# A nanobody against an IS200-like transposase domain protein

The target was a transposase IS200-like domain-containing protein from a Chitinophagaceae bacterium.

Target sequence: MPINLKYQAPLEEGKCYHIFNRAHSKLRLFDHDAQYARFLQKTEEYLTEYLDFYAYTLIPNHFHFFIKVREIDEKIYRPDYISVDHFITEQLRSLFISHTAWTNKKYEVHGGLFSRPFRSVEVEGLDYYKRMMFYIHWNHVHHGMSADIHDHKFSSYHDYLYDVPSMIIKDPVFDWFGGKYNFFEEHKNQKDNYLSFKYSME

Starting nanobody (VHH): EVQLVESGGGLVQPGGSLRLSCVGSGRTFDIISVGWYRQAPGQEPEFLARISRYGYIEYADSVKGRFTISRDLAKSTVYLQMDYLKPEDTAVYYCNARLGRNLEEAWGQGTQVTVSS

In silico complex, binder last:
């Protein structure tokens, strides 16, 4: 099968990406709080050494990450992996395999949960960074799960709103918005805009 | 740097209860999970329970149903509630923090639990 390169951008140090994937049409990635919580724990164990996370959301049939690839010492991945892209891709695959295997065993189901390989799209420039933050944090409202941005606890919007330990790297993001107050004000202002907005990335 | 301090150990009769506390300080922002282990003299260390910062909880089969792990994020504290204690639970109890980067771990000094009539 030909690979759609629009959704398979190679992962390169210092660049930012939208990472996403979804369940098969009749399945859900997450049905129970334990699945959400374990997925986030495994995300930290497999990925946060190598990626800065700026945003995430987990909803029943798909997830979204907004990340930056960190500088990675070649000794960490060579000779077993030929590139940073190969190495990070395999860490992501390990996360998805772990989630699938655990879910299948825990809930006595079979087969794959994810409908296709994950997608990666490079995110370039401050305007796109801000739009990606809004897209991810409003995603659960867009999909009809909830009424407002703060209503879903497995969204990084909660991580920004509360001063608790988190995998999210907050300070650079606050700088993009000109400060913490502006960050929240601009997110709130997107309610009407987002509800009239459609993205094809899902 | 992360420091962990356990407390709440002591002498208790069989069938009794204790609540252990693990207070974290320093760079607690780096902690992704906190777990409890115990070690009796001449024995290998035993995993008991772990709670991740996003609320995922695991228990060893040996203590499931008797021990409960919980946390108070405002106090940077993780608790181990131990009920229906048996002489076999006698050990030094350690809390352990796993740090996200490089899978580093931090350990407390331990607290003695003795179950005896």
């Amino acid at each position: 099968m030909p690979i759609n390169l629009k959704y398979q951008a190679p992962l390169e140090e210092g660049k930012c990406y939208h990472i996403f994937n979804r369940a098969h049409s009749k399945l859900r990635l997450f049905d129970h709080d334990a699945q959400y919580a374990r997925f986030l724990q495994k995300t930290e164990e497999y990925l946060t050494e190598y990626l800065d996370f700026y945003a995430y959301t987990l909803i029943p049939n798909h997830f979204h990450f907004f990340i930056k690839v960190r500088e990675i010492d070649e000794k960490i991945y060579r000779p077993d992996y030929i590139s940073v892209d190969h190495f990070i891709t395999e860490q992501l695959r390990s996360l998805f395999i772990s989630h699938t295997a655990w879910t299948n065993k825990k809930y006595e189901v079979h087969g794959g949960l994810f409908s296709r390989p994950f997608r990666s799209v490079e995110v370039e420039g401050l305007d796109y960074y801000k739009r990606m933050m809004f897209y991810i944090h409003w995603n659960h409202v867009h999909h009809g799960m909830s009424a407002d941005i703060h209503d879903h606890k497995f969204s990084s919007y909660h991580d920004y709103l509360y001063d608790v330990p988190s995998m999210i790297i907050k300070d650079p993001v606050f700088d993009w918005f000109g400060g913490k107050y502006n960050f929240f004000e601009e997110h709130k202002n997107q309610k009407d805009n987002y509800l009239s907005f459609k993205y094809s990335m899902e | 740097e992360v420091q962990l301090v356990e407390s709440g150990g002591g002498l208790v009769q069989p069938g009794g209860s204790l609540r252990l506390s693990c207070v974290g300080s320093g760079r607690t922002f780096d902690i992704i999970s906190v777990g409890w282990y115990r070690q009796a003299p001449g024995q290998e260390p035993e995993f008991l329970a772990r709670i991740s910062r996003y609320g995922y909880i695991e228990y060893a089969d040996s203590v499931k149903g008797r021990f409960t792990i919980s946390r108070d994020l405002a106090k940077s504290t993780v608790y181990l509630q131990m009920d229906y204690l048996k002489p076999e639970d006698t050990a030094v109890y350690y809390c352990n923090a796993r740090l996200g980067r490089n899978l580093e771990e931090a350990w407390g000094q331990g607290t003695q639990v003795t179950v005896s009539s």

The site combined a helical surface bearing the target's Ala37, Arg38, Gln41, Glu44, Glu45 and Trp102, a loop running from Asp163 to Met167, and an edge around Thr48, Glu49 and Asp52. Residues are numbered sequentially along each chain, without an antibody numbering scheme.

All structures and binding effects here were computed, and none is an experimental finding. Each mutant was made from, and compared with, the best design so far, called the template. Substitutions always refer to the nanobody.

## 1. Ser52Asp + Arg53Phe

In CDR2, Ser52 rested against the target's Gln41. Arg53 formed a salt bridge with target Glu44, lay along Pro165 and Ser166, and hydrogen-bonded to the Ser166 backbone. The mutant was a far poorer predicted binder, with no reliable placement on the target. Trading a positive charge for a negative one near Glu44 was a plausible cause, though neither substitution was tested alone.

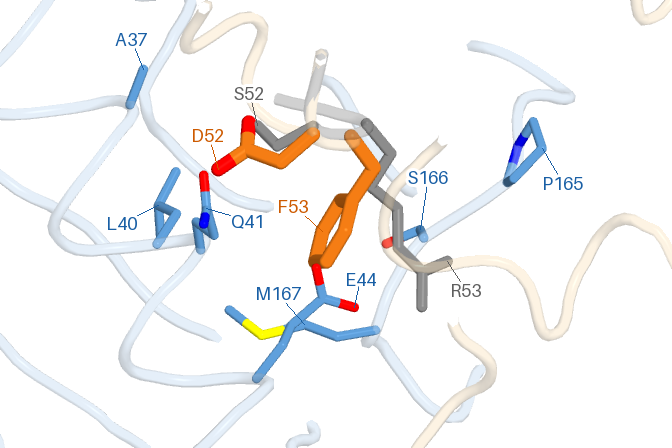
Ser52Asp + Arg53Phe laid onto the template's pose near target Gln41, Glu44 and Ser166, with old side chains gray, new ones orange and target residues blue. Only one of the repeated predictions is pictured each time, with dashes for its possible hydrogen bonds; the text follows the consensus of the predictions, so the two can differ.

## 2. Ile32Tyr + Asn102Lys

Ile32 in CDR1 leaned on the target's Glu44, while Asn102 in CDR3 only grazed its Glu49. Together the substitutions were expected to hurt badly, and the complex became uncertain. Tyrosine may have been too bulky, but its effect could not be separated from the lysine's.

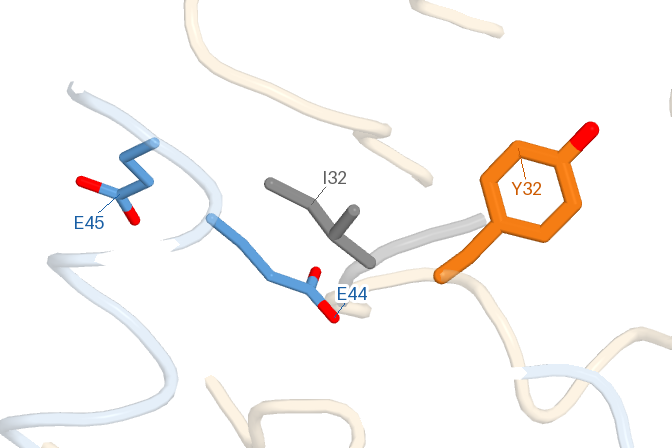
Ile32Tyr beside target Glu44 and Glu45.

## 3. Arg53Pro

This substitution changed only the arginine linking the target's Glu44 to its Pro165–Ser166 loop. The result was a much poorer predicted binder without a dependable pose. Proline can supply neither the salt bridge nor the hydrogen bond, and it may also have distorted CDR2.

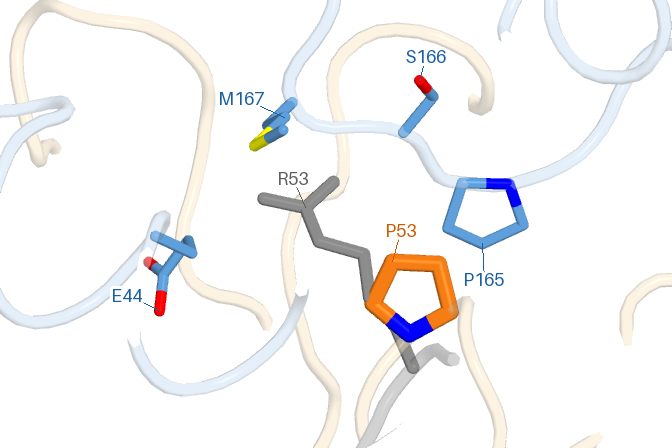
Arg53Pro with target Glu44, Pro165, Ser166 and Met167.

## 4. Tyr56Gln

The nanobody's Tyr56, in CDR2, lay against target Ala37, Arg38 and Trp102 and hydrogen-bonded to the tryptophan. Glutamine was expected to hurt severely, and no convincing complex emerged. It can form hydrogen bonds but lacks a broad, rigid ring, which suggested that polarity alone was insufficient here.

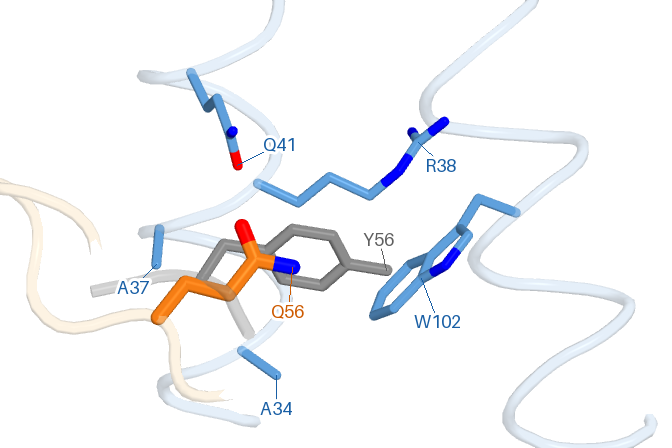
Tyr56Gln near target Ala37, Arg38 and Trp102.

## 5. Ser52Leu + Arg53Ser

Ser52 adjoined the target's Gln41, and Arg53 paired with its Glu44. Replacing both gave a far poorer predicted binder whose position was unresolved. Serine lacks arginine's reach and charge, and leucine may have crowded Gln41; either could have been responsible.

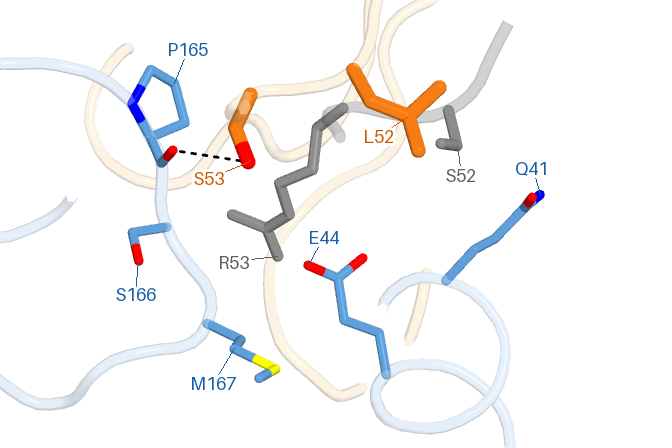
Ser52Leu + Arg53Ser near target Gln41, Glu44 and Ser166.

## 6. Ile32His + Arg101Gln

Ile32 touched target Glu44. Arg101 in CDR3 made a salt bridge with the target's Asp52 and a hydrogen bond to its Thr48 backbone, while lying against the like-charged Arg70. The pair was expected to hurt greatly and left no trustworthy pose. Any relief of repulsion from Arg70 apparently failed to offset the lost salt bridge, the histidine at 32, or both.

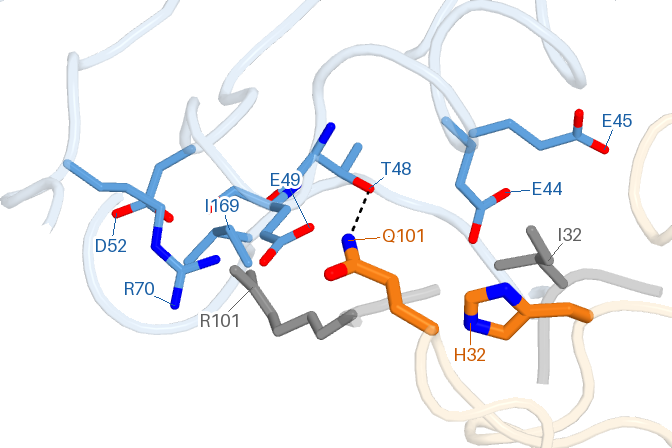
Ile32His + Arg101Gln with target Glu44, Thr48, Asp52 and Arg70.

## 7. Tyr56Trp + Arg101Asp

Tyr56 met the target's Ala37, Arg38 and Trp102, and Arg101 its Asp52 and Arg70. This mutant was a much poorer predicted binder and could not be placed with confidence. Aspartate might have suited Arg70 but would have faced another acid in target Asp52. The larger ring at 56 may also have fitted badly.

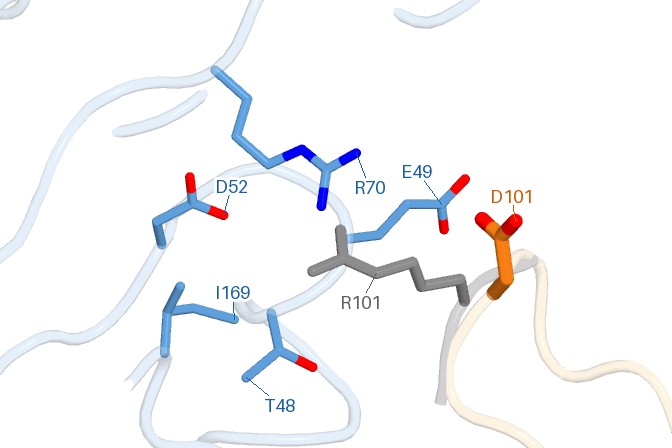
Arg101Asp laid onto the template's pose near target Thr48, Asp52 and Arg70.

## 8. Phe29Trp + Asn102Gly

Phe29 in CDR1 sat on the target's Pro165, and Asn102 brushed its Glu49. The mutant was a better predicted binder and became the template. Trp29 kept the proline contact, and Gly102 remained marginal. A broader ring may have covered the proline better, but the contacts did not show which substitution helped.

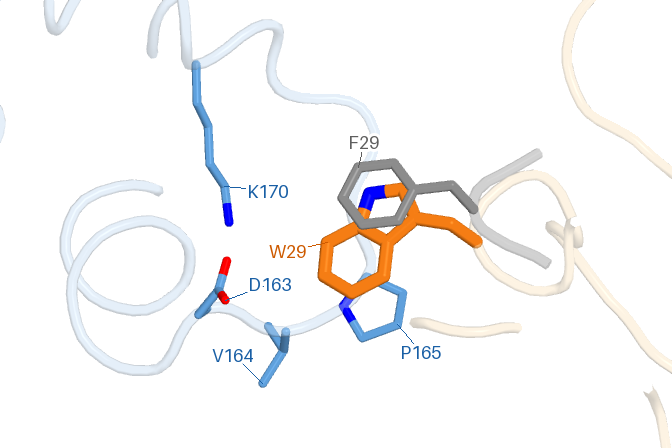
Phe29Trp beside target Asp163, Val164 and Pro165.

## 9. Ser52Tyr + Tyr56His

In the new template, Ser52 hydrogen-bonded to target Gln41, and Tyr56 still met target Ala37, Arg38 and Trp102. These substitutions were expected to hurt badly, with no credible binding arrangement. Position 52 may have lacked room for a ring, or histidine may have been too short to replace tyrosine.

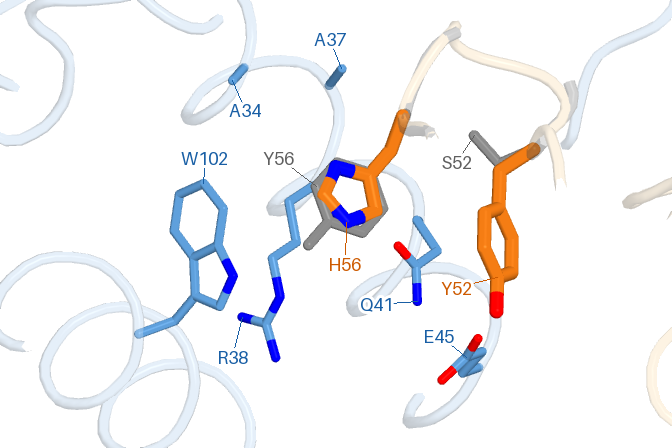
Ser52Tyr + Tyr56His near target Ala37, Arg38, Gln41 and Trp102.

## 10. Tyr54Asn + Gly55Glu

Tyr54 in CDR2 contacted the target's Leu40, Glu44 and Met167, hydrogen-bonding to Asp159 and the Met167 backbone. Gly55 just reached target Ala37. A far poorer predicted binder resulted, its pose uncertain. Asparagine probably could not span the tyrosine's contacts, and glutamate may have strained or crowded the loop.

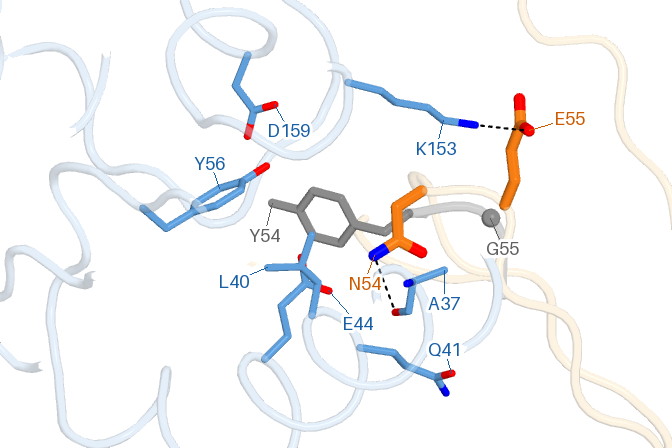
Tyr54Asn + Gly55Glu with target Ala37, Leu40, Glu44 and Asp159.

## 11. Ser33Gly

Ser33 in CDR1 made only a glancing contact with target Gln41. Glycine was expected to hurt, and it had no persistent contact with the target. So small a loss hardly explained the result; added backbone flexibility was one possibility.

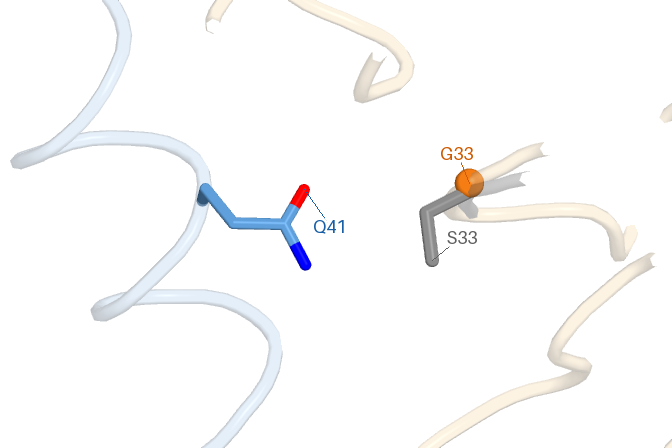
Ser33Gly near target Gln41.

## 12. Arg50Leu + Ser52Ala

Arg50 in CDR2 had no lasting target contact, whereas Ser52 touched and hydrogen-bonded to the target's Gln41. This combination was expected to help and was carried forward. Leu50 also stayed off the target, and Ala52 kept the Gln41 contact without the hydrogen bond. That bond was therefore apparently dispensable, but the contacts neither explained the gain nor assigned it to one substitution.

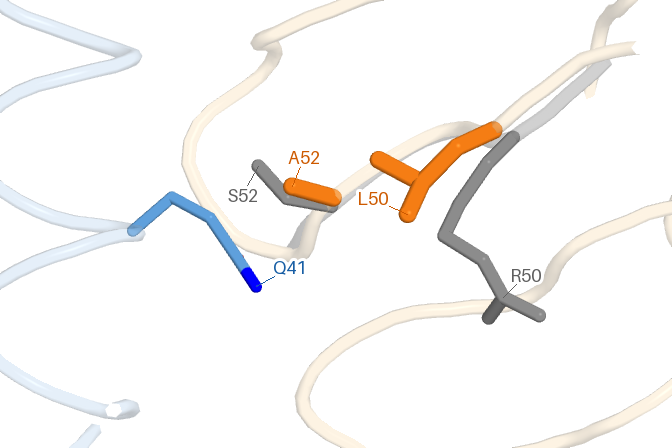
Arg50Leu + Ser52Ala near target Gln41.

## 13. Gly100Leu

Gly100 in CDR3 lay at the fringe of target Glu44. With leucine there, the nanobody was a poorer predicted binder, despite a new contact with target Thr48. The loop may have needed glycine's small size or backbone freedom more than it needed extra contact.

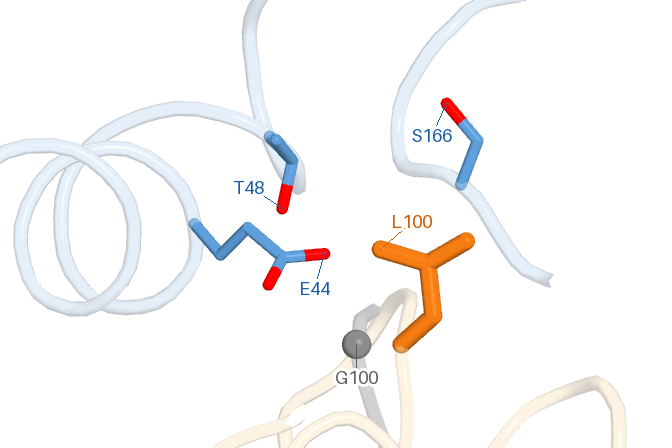
Gly100Leu with target Glu44, Thr48 and Ser166.

## 14. Ile32Asn

Ile32 still leaned on target Glu44, and its replacement by asparagine was expected to hurt. Asn32 retained that contact, but Trp29 lost touch with target Asp163, and Tyr54 with Glu44. Isoleucine's branched, nonpolar shape may have helped position its neighbors, a reading also compatible with the tyrosine and histidine mutants.

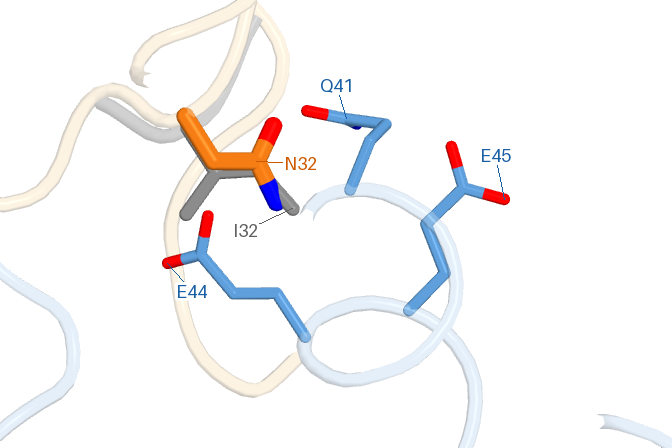
Ile32Asn beside target Gln41, Glu44 and Glu45.

## 15. Tyr54Arg

Tyr54 now lay among the target's Leu40, Glu44, Asp159 and Met167, with hydrogen bonds to Asp159, Ser166 and the Met167 backbone. The arginine mutant was a much poorer predicted binder and had no well-defined pose. Despite the nearby acids, this spot seemed to need a flat ring with a polar tip rather than a positive charge.

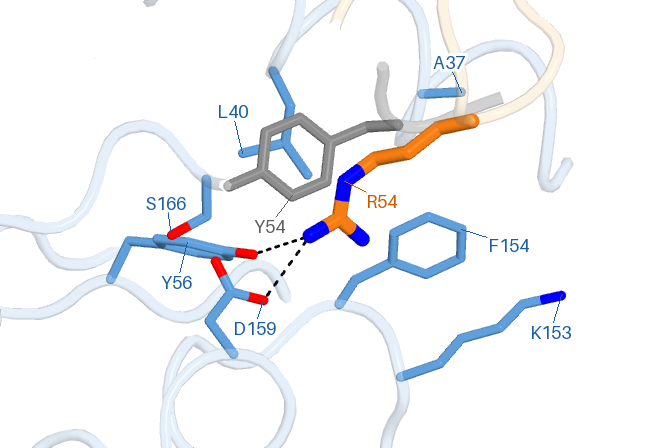
Tyr54Arg near target Leu40, Asp159 and Ser166.

## 16. Gly102Pro

Gly102, introduced in mutant 8, scarcely reached target Glu49. Proline gave a better predicted binder, which became the template. Pro102 settled against Glu49, the nanobody's Ile32 and Leu103 gained contacts with target Glu45, and Arg101 added a hydrogen bond to the target's Leu51 backbone. Proline's restricted backbone probably held CDR3 in a shape that suited the site.

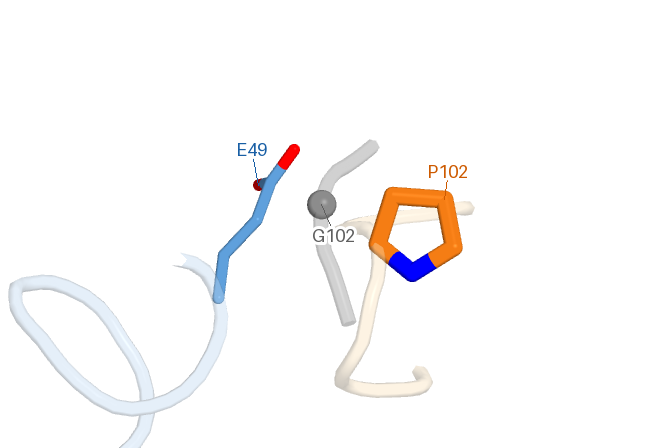
Gly102Pro beside target Glu49.

## 17. Tyr56Ile

Tyr56 had kept its contacts with target Ala37 and Arg38 and its hydrogen bond to Trp102. Isoleucine was expected to hurt considerably. It touched the target's Ala34, Arg38 and Gln41 but missed Ala37 and Trp102, and Leu103 lost contact with target Glu45. A short nonpolar side chain seemed unable to stand in for tyrosine's ring and hydroxyl.

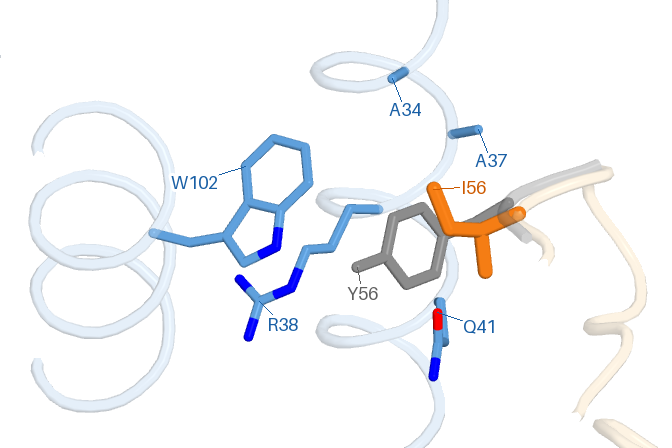
Tyr56Ile with target Ala34, Arg38, Gln41 and Trp102.

## 18. Tyr54Leu + Tyr56Phe

Both tyrosines combined packing with hydrogen bonds: Tyr54 to target Asp159, Ser166 and the Met167 backbone, and Tyr56 to target Trp102. The mutant was a far poorer predicted binder. Leu54 still reached Leu40, Glu44 and Met167, and Phe56 kept the tyrosine's neighbors, but neither hydrogen-bonded. Although the nanobody's Glu58 gained a hydrogen bond to Trp102, Trp29 lost target Val164 and Pro165, and Arg53 no longer lay against Glu44. The hydroxyls may have helped align the interface, but the pair isolated neither position.

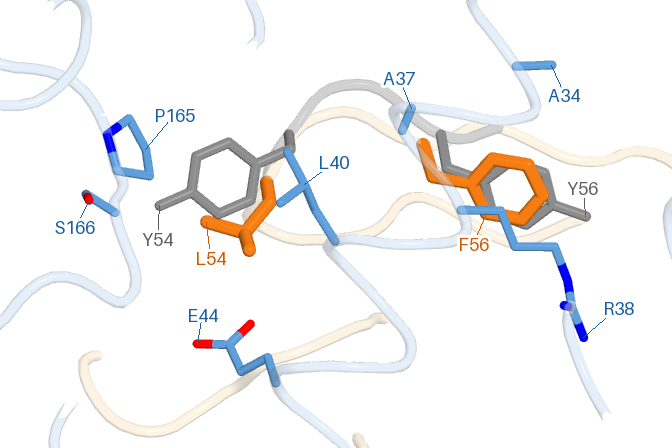
Tyr54Leu + Tyr56Phe near target Ala37, Arg38, Leu40, Glu44 and Ser166.

## The final design and what the target favored

The best design was mutant 16, carrying Phe29Trp + Arg50Leu + Ser52Ala + Asn102Pro relative to the start. It was a far better predicted binder than the starting nanobody, with a confidently modelled interface.

Final sequence: EVQLVESGGGLVQPGGSLRLSCVGSGRTWDIISVGWYRQAPGQEPEFLALIARYGYIEYADSVKGRFTISRDLAKSTVYLQMDYLKPEDTAVYYCNARLGRPLEEAWGQGTQVTVSS

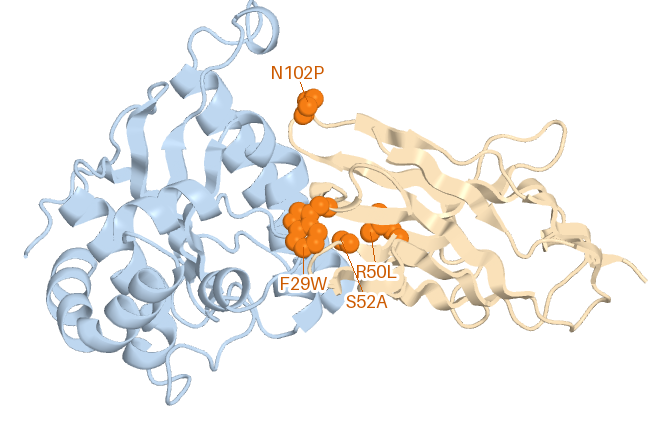
The final complex, with the target pale blue, the nanobody pale orange and side chains that differ from the start as orange spheres.

The predictions favored keeping the CDR2 core: Arg53 for its charge and reach between the target's Glu44 and Ser166, Tyr54 for a ring against Leu40 and hydrogen bonds to Asp159 and the nearby loop, and Tyr56 for a ring on Ala37 and Arg38 and a hydrogen bond to Trp102. Every mutant that altered one of these was a far poorer predicted binder.

Around that core, they favored a large aromatic at 29 over target Val164 and Pro165, isoleucine at 32, a small residue at 52 beside target Gln41, and leucine at 50, although 29, 50 and 52 were changed only in pairs. In CDR3 they favored proline at 102, with Arg98 and Arg101 forming salt bridges to the target's Glu45 and Asp52. Arg98 was never varied, and Arg101 never alone.

The changes to avoid, by these predictions, were glycine at 33, leucine at 100, a polar residue or ring at 32, probably bulk at 52 or loss of the charge at 101, and above all replacement of Arg53, Tyr54 or Tyr56.